# Designing a nanobody against a rubrerythrin domain protein

A lone phenylalanine sits among leucine, methionine and many charged side chains on a helical face of the target, a rubrerythrin diiron-binding domain-containing protein from a Candidatus Woesearchaeota archaeon. The binder is a 113-residue nanobody.

Target sequence: MKDITILKKVVAQELAAEKRYAEQVSMMCDGEVKEILAELKDEENRHKRECTVILKASDSKFNSDEFDKLIDMELNTLLCSSLPEMISFIELDIEREMEAAKLYEGYAEELHDEKLSNMLTNFMEDEKDHVEKLHAVLNKLKG

Starting nanobody: DVQLVESGGGLVQPGGSLRLSCAASESIADVIYMAWYRQGPGEQRELVAVIDDGGITKYADSVKGRFTISRDNAKNMVYLLMSNLRPEDTAVYYCNRLRSDPWGQGTQVTVSS

The predicted pose of the binder on its target:
């Protein structure tokens, strides 16, 4: 019960993150930055799906409809974000990724199931890798 | 189409405060980014503040520490609390999603001694 409650919180976090990256991709005209954001969106989607599979198997009352929806990215951007807007996206992302890494570390300590704890530790490490990629993007935009 | 109506501007002395409001015609609960921009005389429109769907904020360096953006999704409102106002804050202020979509009329803020 506690482990399922934590997983529900994680899948909601991952859905929100996937939506944020998808929105940013739709507003981005720099091809290299757009590609990186799309990769991050796909990694959050993977985290979301890993949690959704477990929740479907573990909780017969879990409604997965919202989490099963495809979140589209618009790759042909018509209205480009300005440099200050892009910097704001990336700075917000760094804060969100750092917050997620800290949150998942705490959840991994609370989980009873060792396999789930390991999964969240891996998610935490992925979020730290995202922070590094985002700092590289930020340096490129400011440089 | 979502309409955004800005209000709360006016004439204020340096050091004063104003609270700007942005009323949305439709729900903003699913809108990830809301922002305030401003455009001074003869200047380009510039980003002032951003707030995301979870409440994390970012500010332009020129207003950091003096302005606070907030949102009330239940009321479909976005706010900009401006304090310690300076003459260089004089501008028409606009709210928008963090995109270059149709702009409202804005609300004039004039800071003069």
């Amino acid at each position: 019960m506690k482990d399922i409650t934590i997983l529900k919180k994680v899948v909601a976090q991952e859905l929100a993150a996937e939506k944020r990256y998808a929105e940013q991709v739709s507003m981005m005209c720099d091809g290299e930055v757009k590609e990186i954001l799309a990769e991050l969106k796909d990694e959050e989607n993977r985290h979301k799906r890993e949690c959704t599979v477990i929740l479907k198997a573990s909780d017969s009352k879990f409604n997965s409809d919202e989490f099963d929806k495809l979140i589209d990215m618009e790759l042909n951007t018509l209205l480009c974000s300005s440099l200050p807007e892009m910097i704001s996206f990336i700075e917000l992302d760094i804060e969100r990724e750092m917050e997620a890494a800290k949150l998942y570390e705490g959840y991994a300590e609370e989980l009873h199931d060792e396999k789930l704890s390991n999964m969240l530790t891996n998610f935490m490490e992925d979020e730290k890798d995202h922070v590094e990629k985002l700092h590289a993007v930020l340096n490129k935009l400011k440089g | 189409d979502v309409q955004l109506v800005e209000s709360g501007g006016g004439l204020v002395q340096p050091g004063g405060s104003l609270r700007l409001s942005c009323a949305a015609s439709e729900s903003i609960a699913d809108v990830i980014y809301m922002a305030w921009y401003r455009q001074g005389p003869g200047e380009q429109r510039e980003l002032v503040a951003v707030i995301d769907d979870g409440g994390i904020t970012k500010y332009a360096d020129s207003v950091k520490g003096r302005f606070t953006i907030s949102r009330d999704n239940a009321k479909n409102m976005v706010y900009l609390l401006m304090s310690n106002l300076r003459p260089e804050d004089t501008a028409v202020y606009y709210c928008n999603r963090l995109r270059s979509d149709p702009w409202g009329q804005g609300t004039q803020v004039t800071v003069s001694s």

All structures and binding outcomes here are computed, not measured. Numbering runs sequentially along each chain and follows no antibody scheme.

At the start, the binder's Y33 and L98 lie against that phenylalanine, target F89. Binder D52, D53 and K58 form salt bridges with target R96, R20 and E95, respectively. Each variant is built from and compared with the template, the best design so far.

## 1. V50A, T57E and L98V

What happens with V50A and T57E in CDR2, plus L98V in CDR3?

Result: The modelled interface deteriorates sharply. In the template, binder L98 rests on target E85 and F89, while V50 and T57 only graze the target. The variant cannot be placed reliably, so its contacts are unknown and no single replacement can be blamed.

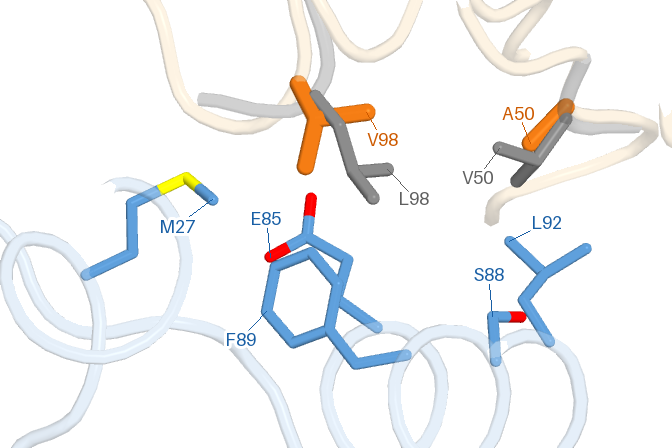
L98V and V50A are overlaid on the template's pose, with old side chains gray, new ones orange, and target residues, including E85, F89 and L92, blue. Dashes in these pictures mark polar contacts in a single prediction; the text counts only contacts that most of the models share.

## 2. Y33F, V50L and D53N

How does Y33F in CDR1 fare alongside V50L and D53N in CDR2?

Result: The variant is predicted to bind more weakly. Binder F33 still lies on target F89 and L92 but lacks the hydroxyl for tyrosine's hydrogen bond to Q24. Neutral N53 gives up the salt bridge to target R20. These polar losses may outweigh new packing, such as that of L50 on target S88.

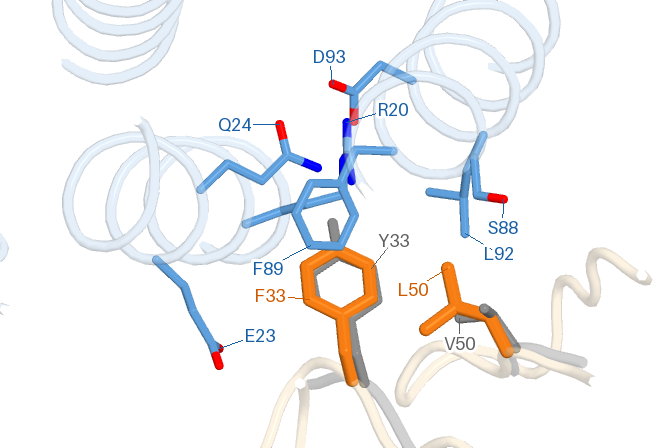
Y33F and V50L appear with target Q24, S88, F89 and L92.

## 3. K58R, L98F and D101N

What follows from K58R in CDR2 with L98F and D101N in CDR3?

Result: The modelled interface improves, and this variant becomes the template. Binder R58 keeps lysine's salt bridge to target E95 and adds one to E91. The larger F98 retains target E85 and F89 while reaching M27, a plausible hydrophobic gain. N101 loses only a faint contact with target L79. The replacements' separate contributions are unknown.

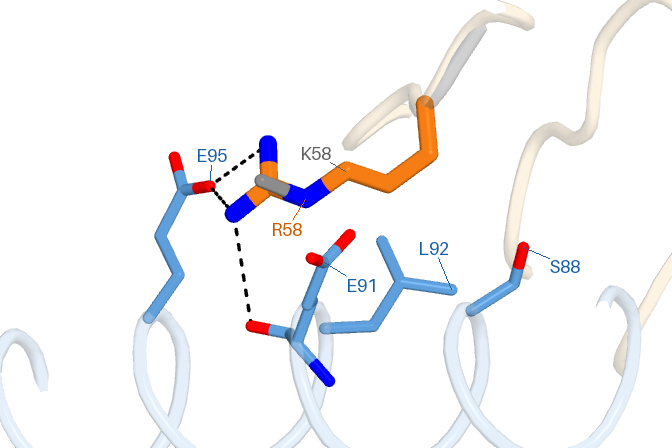
K58R is shown beside target E91, L92 and E95.

## 4. G54F

What does G54F do in CDR2?

Result: It is predicted to destabilize the complex greatly. Binder G54 merely brushes target R96, whereas F54 packs against both A16 and R96. Added contact does not explain the decline; the loop may depend on glycine's small size or backbone freedom.

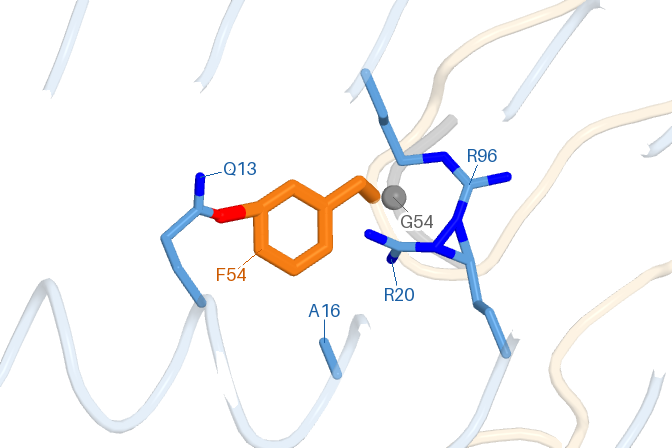
G54F is drawn with target A16, R20 and R96.

## 5. D52F

How does the complex respond to D52F in CDR2?

Result: The variant is far inferior by the score. Binder D52 pairs with positively charged target R96, a salt bridge phenylalanine cannot make. No dependable pose emerges, so lost charge and added bulk are only possible causes.

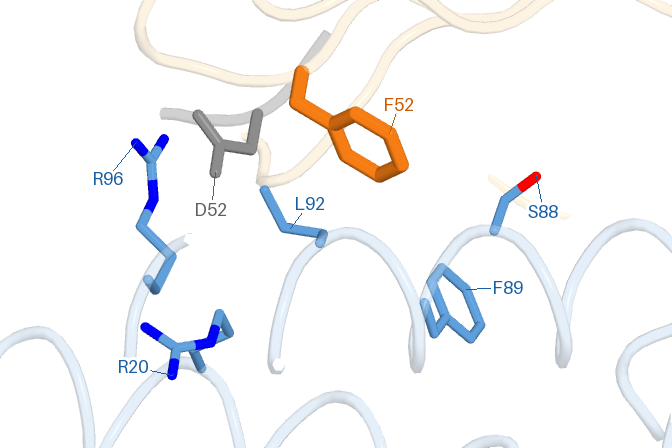
D52F appears with target R20, L92 and R96.

## 6. G54M

What is the effect of G54M, with its flexible side chain?

Result: Predicted binding is much weaker. Glycine lightly touches target R96, but the methionine variant has no trustworthy placement to compare. Together with G54F, this suggests that the position tolerates bulk poorly, whether aromatic or flexible.

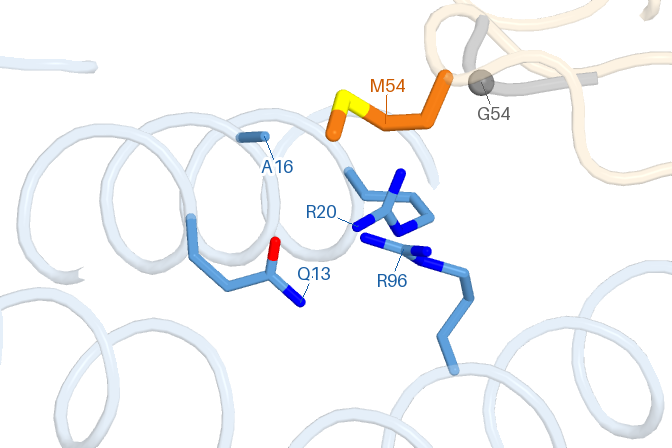
G54M is shown with target A16, R20 and R96.

## 7. Y33D, I56R and S100T

What comes of altering all three CDRs with Y33D, I56R and S100T?

Result: The modelled interface deteriorates. Binder Y33 contacts target E23, Q24, M27, F89 and L92; D33 exchanges all this for a salt bridge to target R20. R56 gains a bridge to target E99 but sits near the like charge of R96, and T100 remains peripheral. Lost aromatic packing and charge repulsion may both contribute.

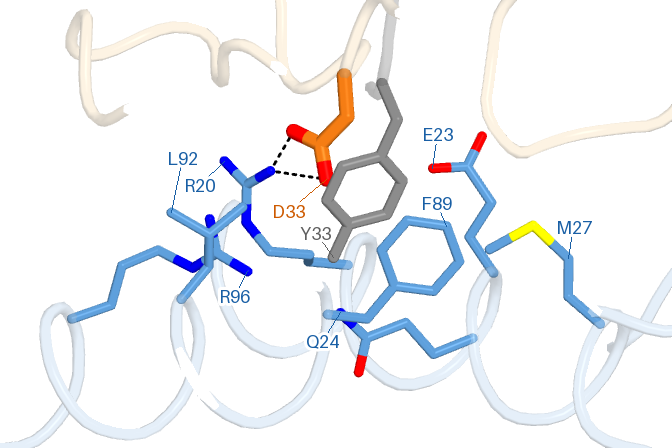
Y33D is drawn among target R20, Q24, F89 and L92.

## 8. D52Y

How does D52Y, which brings a ring with a polar tip, compare with the template?

Result: It is predicted to bind far more weakly. The aspartate that pairs with target R96 is gone, and the variant's position is uncertain. As with D52F, a large neutral ring seems a poor substitute for a small acid.

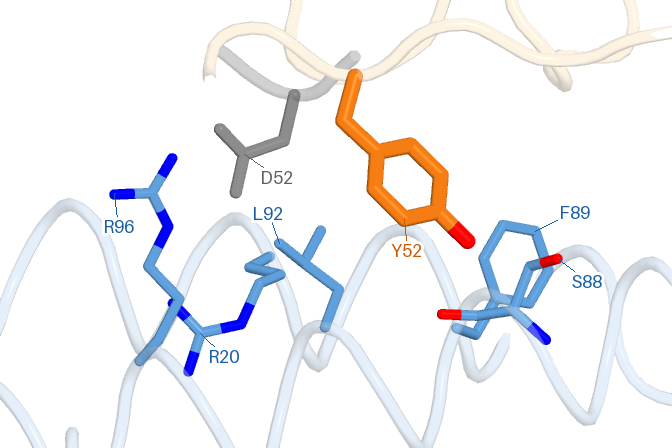
D52Y is shown with target R20, L92 and R96.

## 9. D53Y

What about D53Y at the neighbouring binder aspartate?

Result: By the score, this variant is greatly inferior. Binder D53 forms a salt bridge with target R20, and no reliable pose shows what tyrosine does instead. The charge probably matters, consistent with the variant containing D53N.

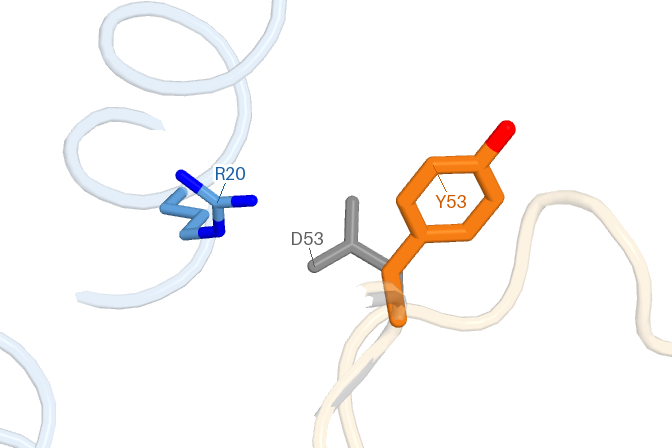
D53Y is overlaid on the template's pose beside target R20.

## 10. R58T

What happens when R58T shortens and neutralizes this CDR2 side chain?

Result: The replacement is predicted to stabilize the complex and joins the template. Binder R58 forms salt bridges with target E91 and E95, while T58 keeps only the packing on target L92. The contacts do not explain the gain. Exposed salt bridges may repay little of the cost of desolvating and immobilizing arginine.

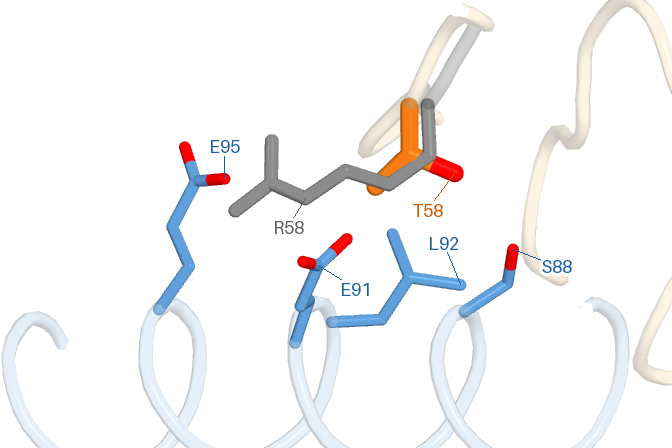
R58T appears beside target E91, L92 and E95.

## 11. R97P

How does R97P in CDR3 affect the design?

Result: Predicted binding is essentially unchanged. Binder R97 only skims target E23, and proline makes no lasting contact, although binder R99 gains a hydrogen bond to target S26. Position 97 seems to contribute little directly. The template keeps arginine.

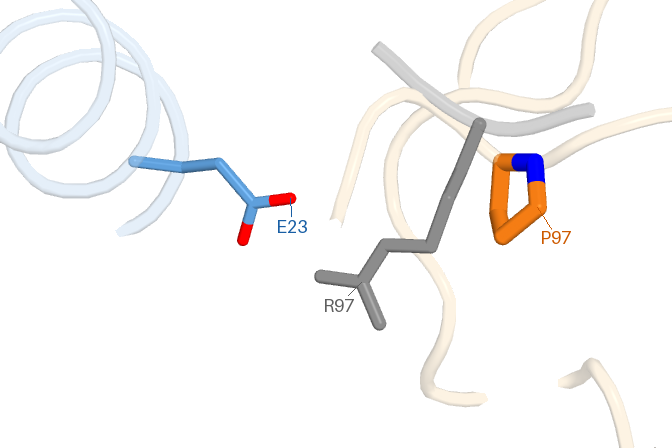
R97P is drawn with target E23.

## 12. Y33I

What does the branched, aliphatic replacement Y33I do?

Result: The modelled interface deteriorates severely. Of tyrosine's broad contacts, I33 keeps only target F89, and the hydrogen bond to target Q24 disappears. Binder R99 also loses its packing on target E23. Isoleucine appears too short to span this patch.

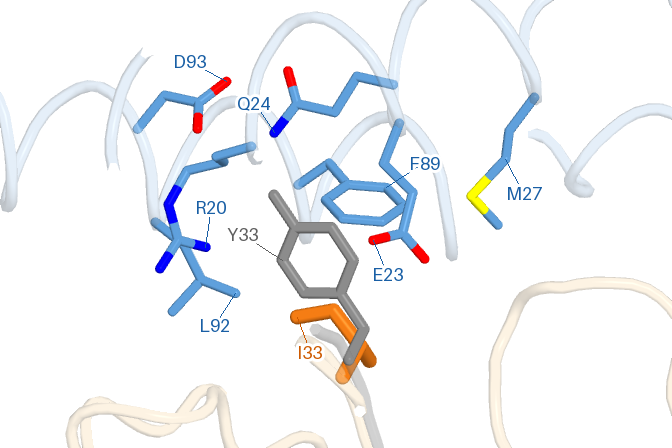
Y33I is shown among target E23, Q24, M27 and F89.

## 13. Y33M

How does the longer side chain of Y33M fare?

Result: Much weaker binding is predicted. Binder M33 reaches target F89 and L92 but loses E23, Q24 and M27, and binder R99 again stops packing against target E23. Hydrophobicity alone apparently cannot replace tyrosine's ring and hydroxyl.

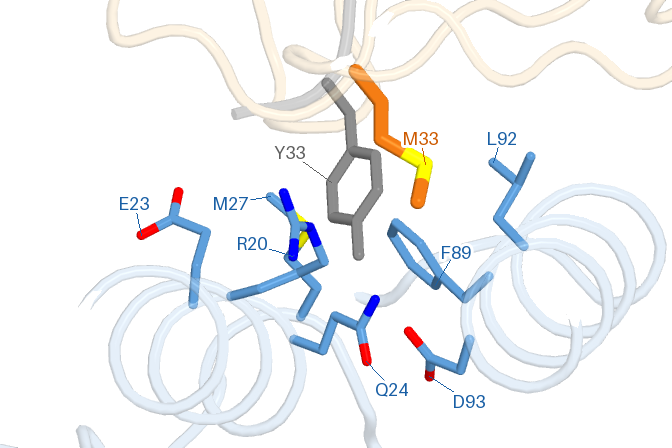
Y33M appears among target Q24, M27, F89 and L92.

## 14. G54L, I56V and S100G

What is the combined effect of G54L, I56V and S100G?

Result: The variant is inferior by the score. Binder L54 now presses against target R96, V56 keeps isoleucine's contacts with target L92, E95 and R96, and position 100 still grazes target L79. Earlier variants make the loss of G54 a suspect, but this one does not isolate it.

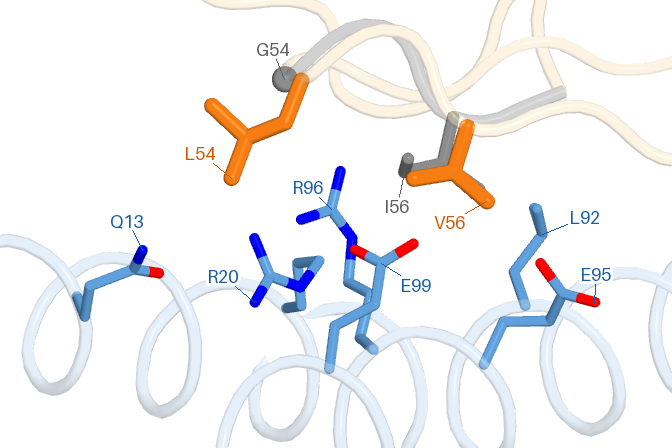
I56V and G54L are drawn with target L92, E95 and R96.

## 15. T58V

What changes when T58V exchanges a hydroxyl for a methyl group?

Result: The two designs are about level by the score, and the template keeps threonine. Valine adds target S88 and E91 to the existing contact with L92, without evident benefit. Either compact, branched side chain seems to fit.

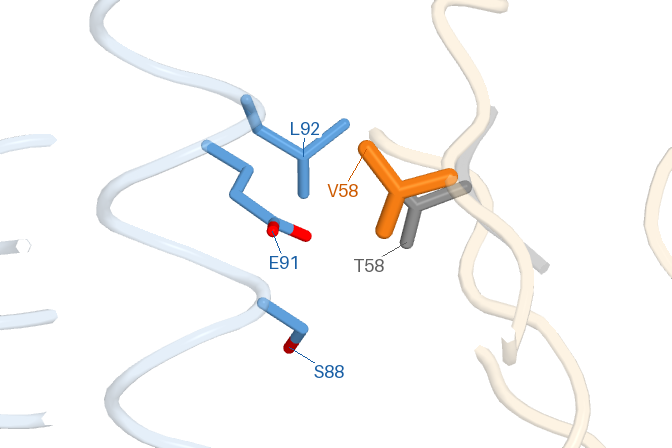
T58V is shown beside target S88, E91 and L92.

## 16. Y33N, F98G and R99Y

How do Y33N, F98G and R99Y act together?

Result: They are predicted to destabilize the complex severely. Both binder rings covering target M27 and F89 are removed, along with the charge that pairs R99 with target E23. Losing the rings is a plausible cause, but the variant has no credible pose and the effects cannot be separated.

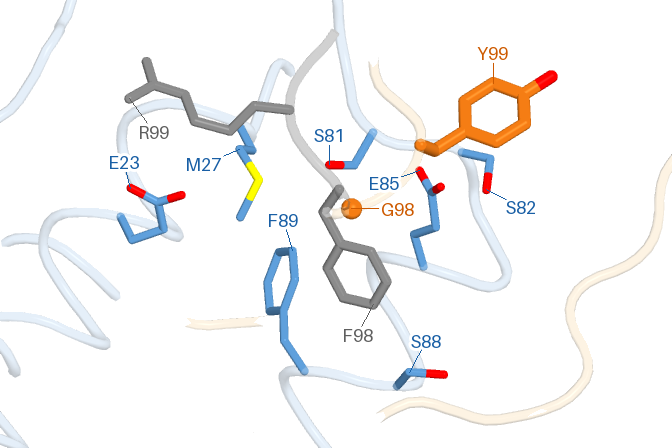
R99Y and F98G are overlaid on the template's pose near target E23, M27, E85 and F89.

## 17. R99M

What does R99M do on its own in CDR3?

Result: The modelled interface holds roughly steady, and the template retains arginine. Methionine preserves the packing on target E23 and M27 without the salt bridge to E23. A long side chain may therefore matter more here than charge.

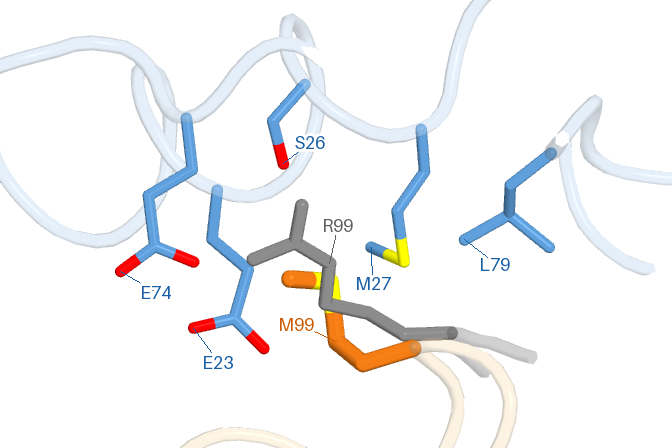
R99M appears with target E23, S26 and M27.

## 18. I56K

What happens when I56K adds a positive charge to CDR2?

Result: The variant is predicted to bind more tightly and becomes the template. Lysine keeps isoleucine's packing on target L92, E95 and R96 while adding salt bridges to E95 and E99. Its hydrocarbon stem and charged tip probably suit this mixed surface. I56R also reaches target E99, but its accompanying replacements prevent a direct comparison.

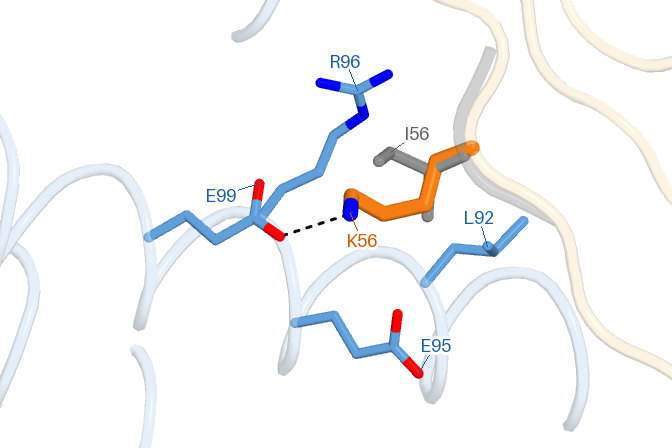
I56K is drawn with target L92, E95, R96 and E99.

## What this target wants from a binder

The best design overall is variant 18, which carries I56K, K58T, L98F and D101N relative to the start. It is far superior to the starting nanobody by the score, and its interface is predicted with confidence.

Final nanobody: DVQLVESGGGLVQPGGSLRLSCAASESIADVIYMAWYRQGPGEQRELVAVIDDGGKTTYADSVKGRFTISRDNAKNMVYLLMSNLRPEDTAVYYCNRFRSNPWGQGTQVTVSS

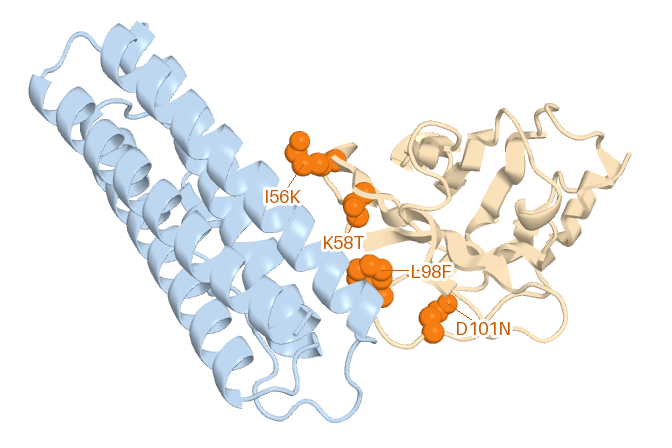
The whole final complex shows the target in pale blue and the binder in pale orange, with side chains that differ from the start as orange spheres.

The predictions favor aromatic cover over target M27 and F89. Binder Y33 has the clearest support, combining broad packing with a hydrogen bond to target Q24. F98 shares this patch, although its benefit is never isolated. Binder I32 lies on target K19, R20 and E23, and framework Y37 and L47 meet target E85, but these three are untested.

In CDR2, the predictions favor aspartates at 52 and 53 facing target R20 and R96, glycine at 54, and lysine at 56 reaching target E95 and E99. Binder position 58 suits a compact threonine or valine, while 99 accepts a long arginine or methionine.

They disfavor aliphatic or small polar replacements for binder Y33, aromatic rings in place of either aspartate, and bulk at 54. Extra contacts alone are no assurance of tighter predicted binding.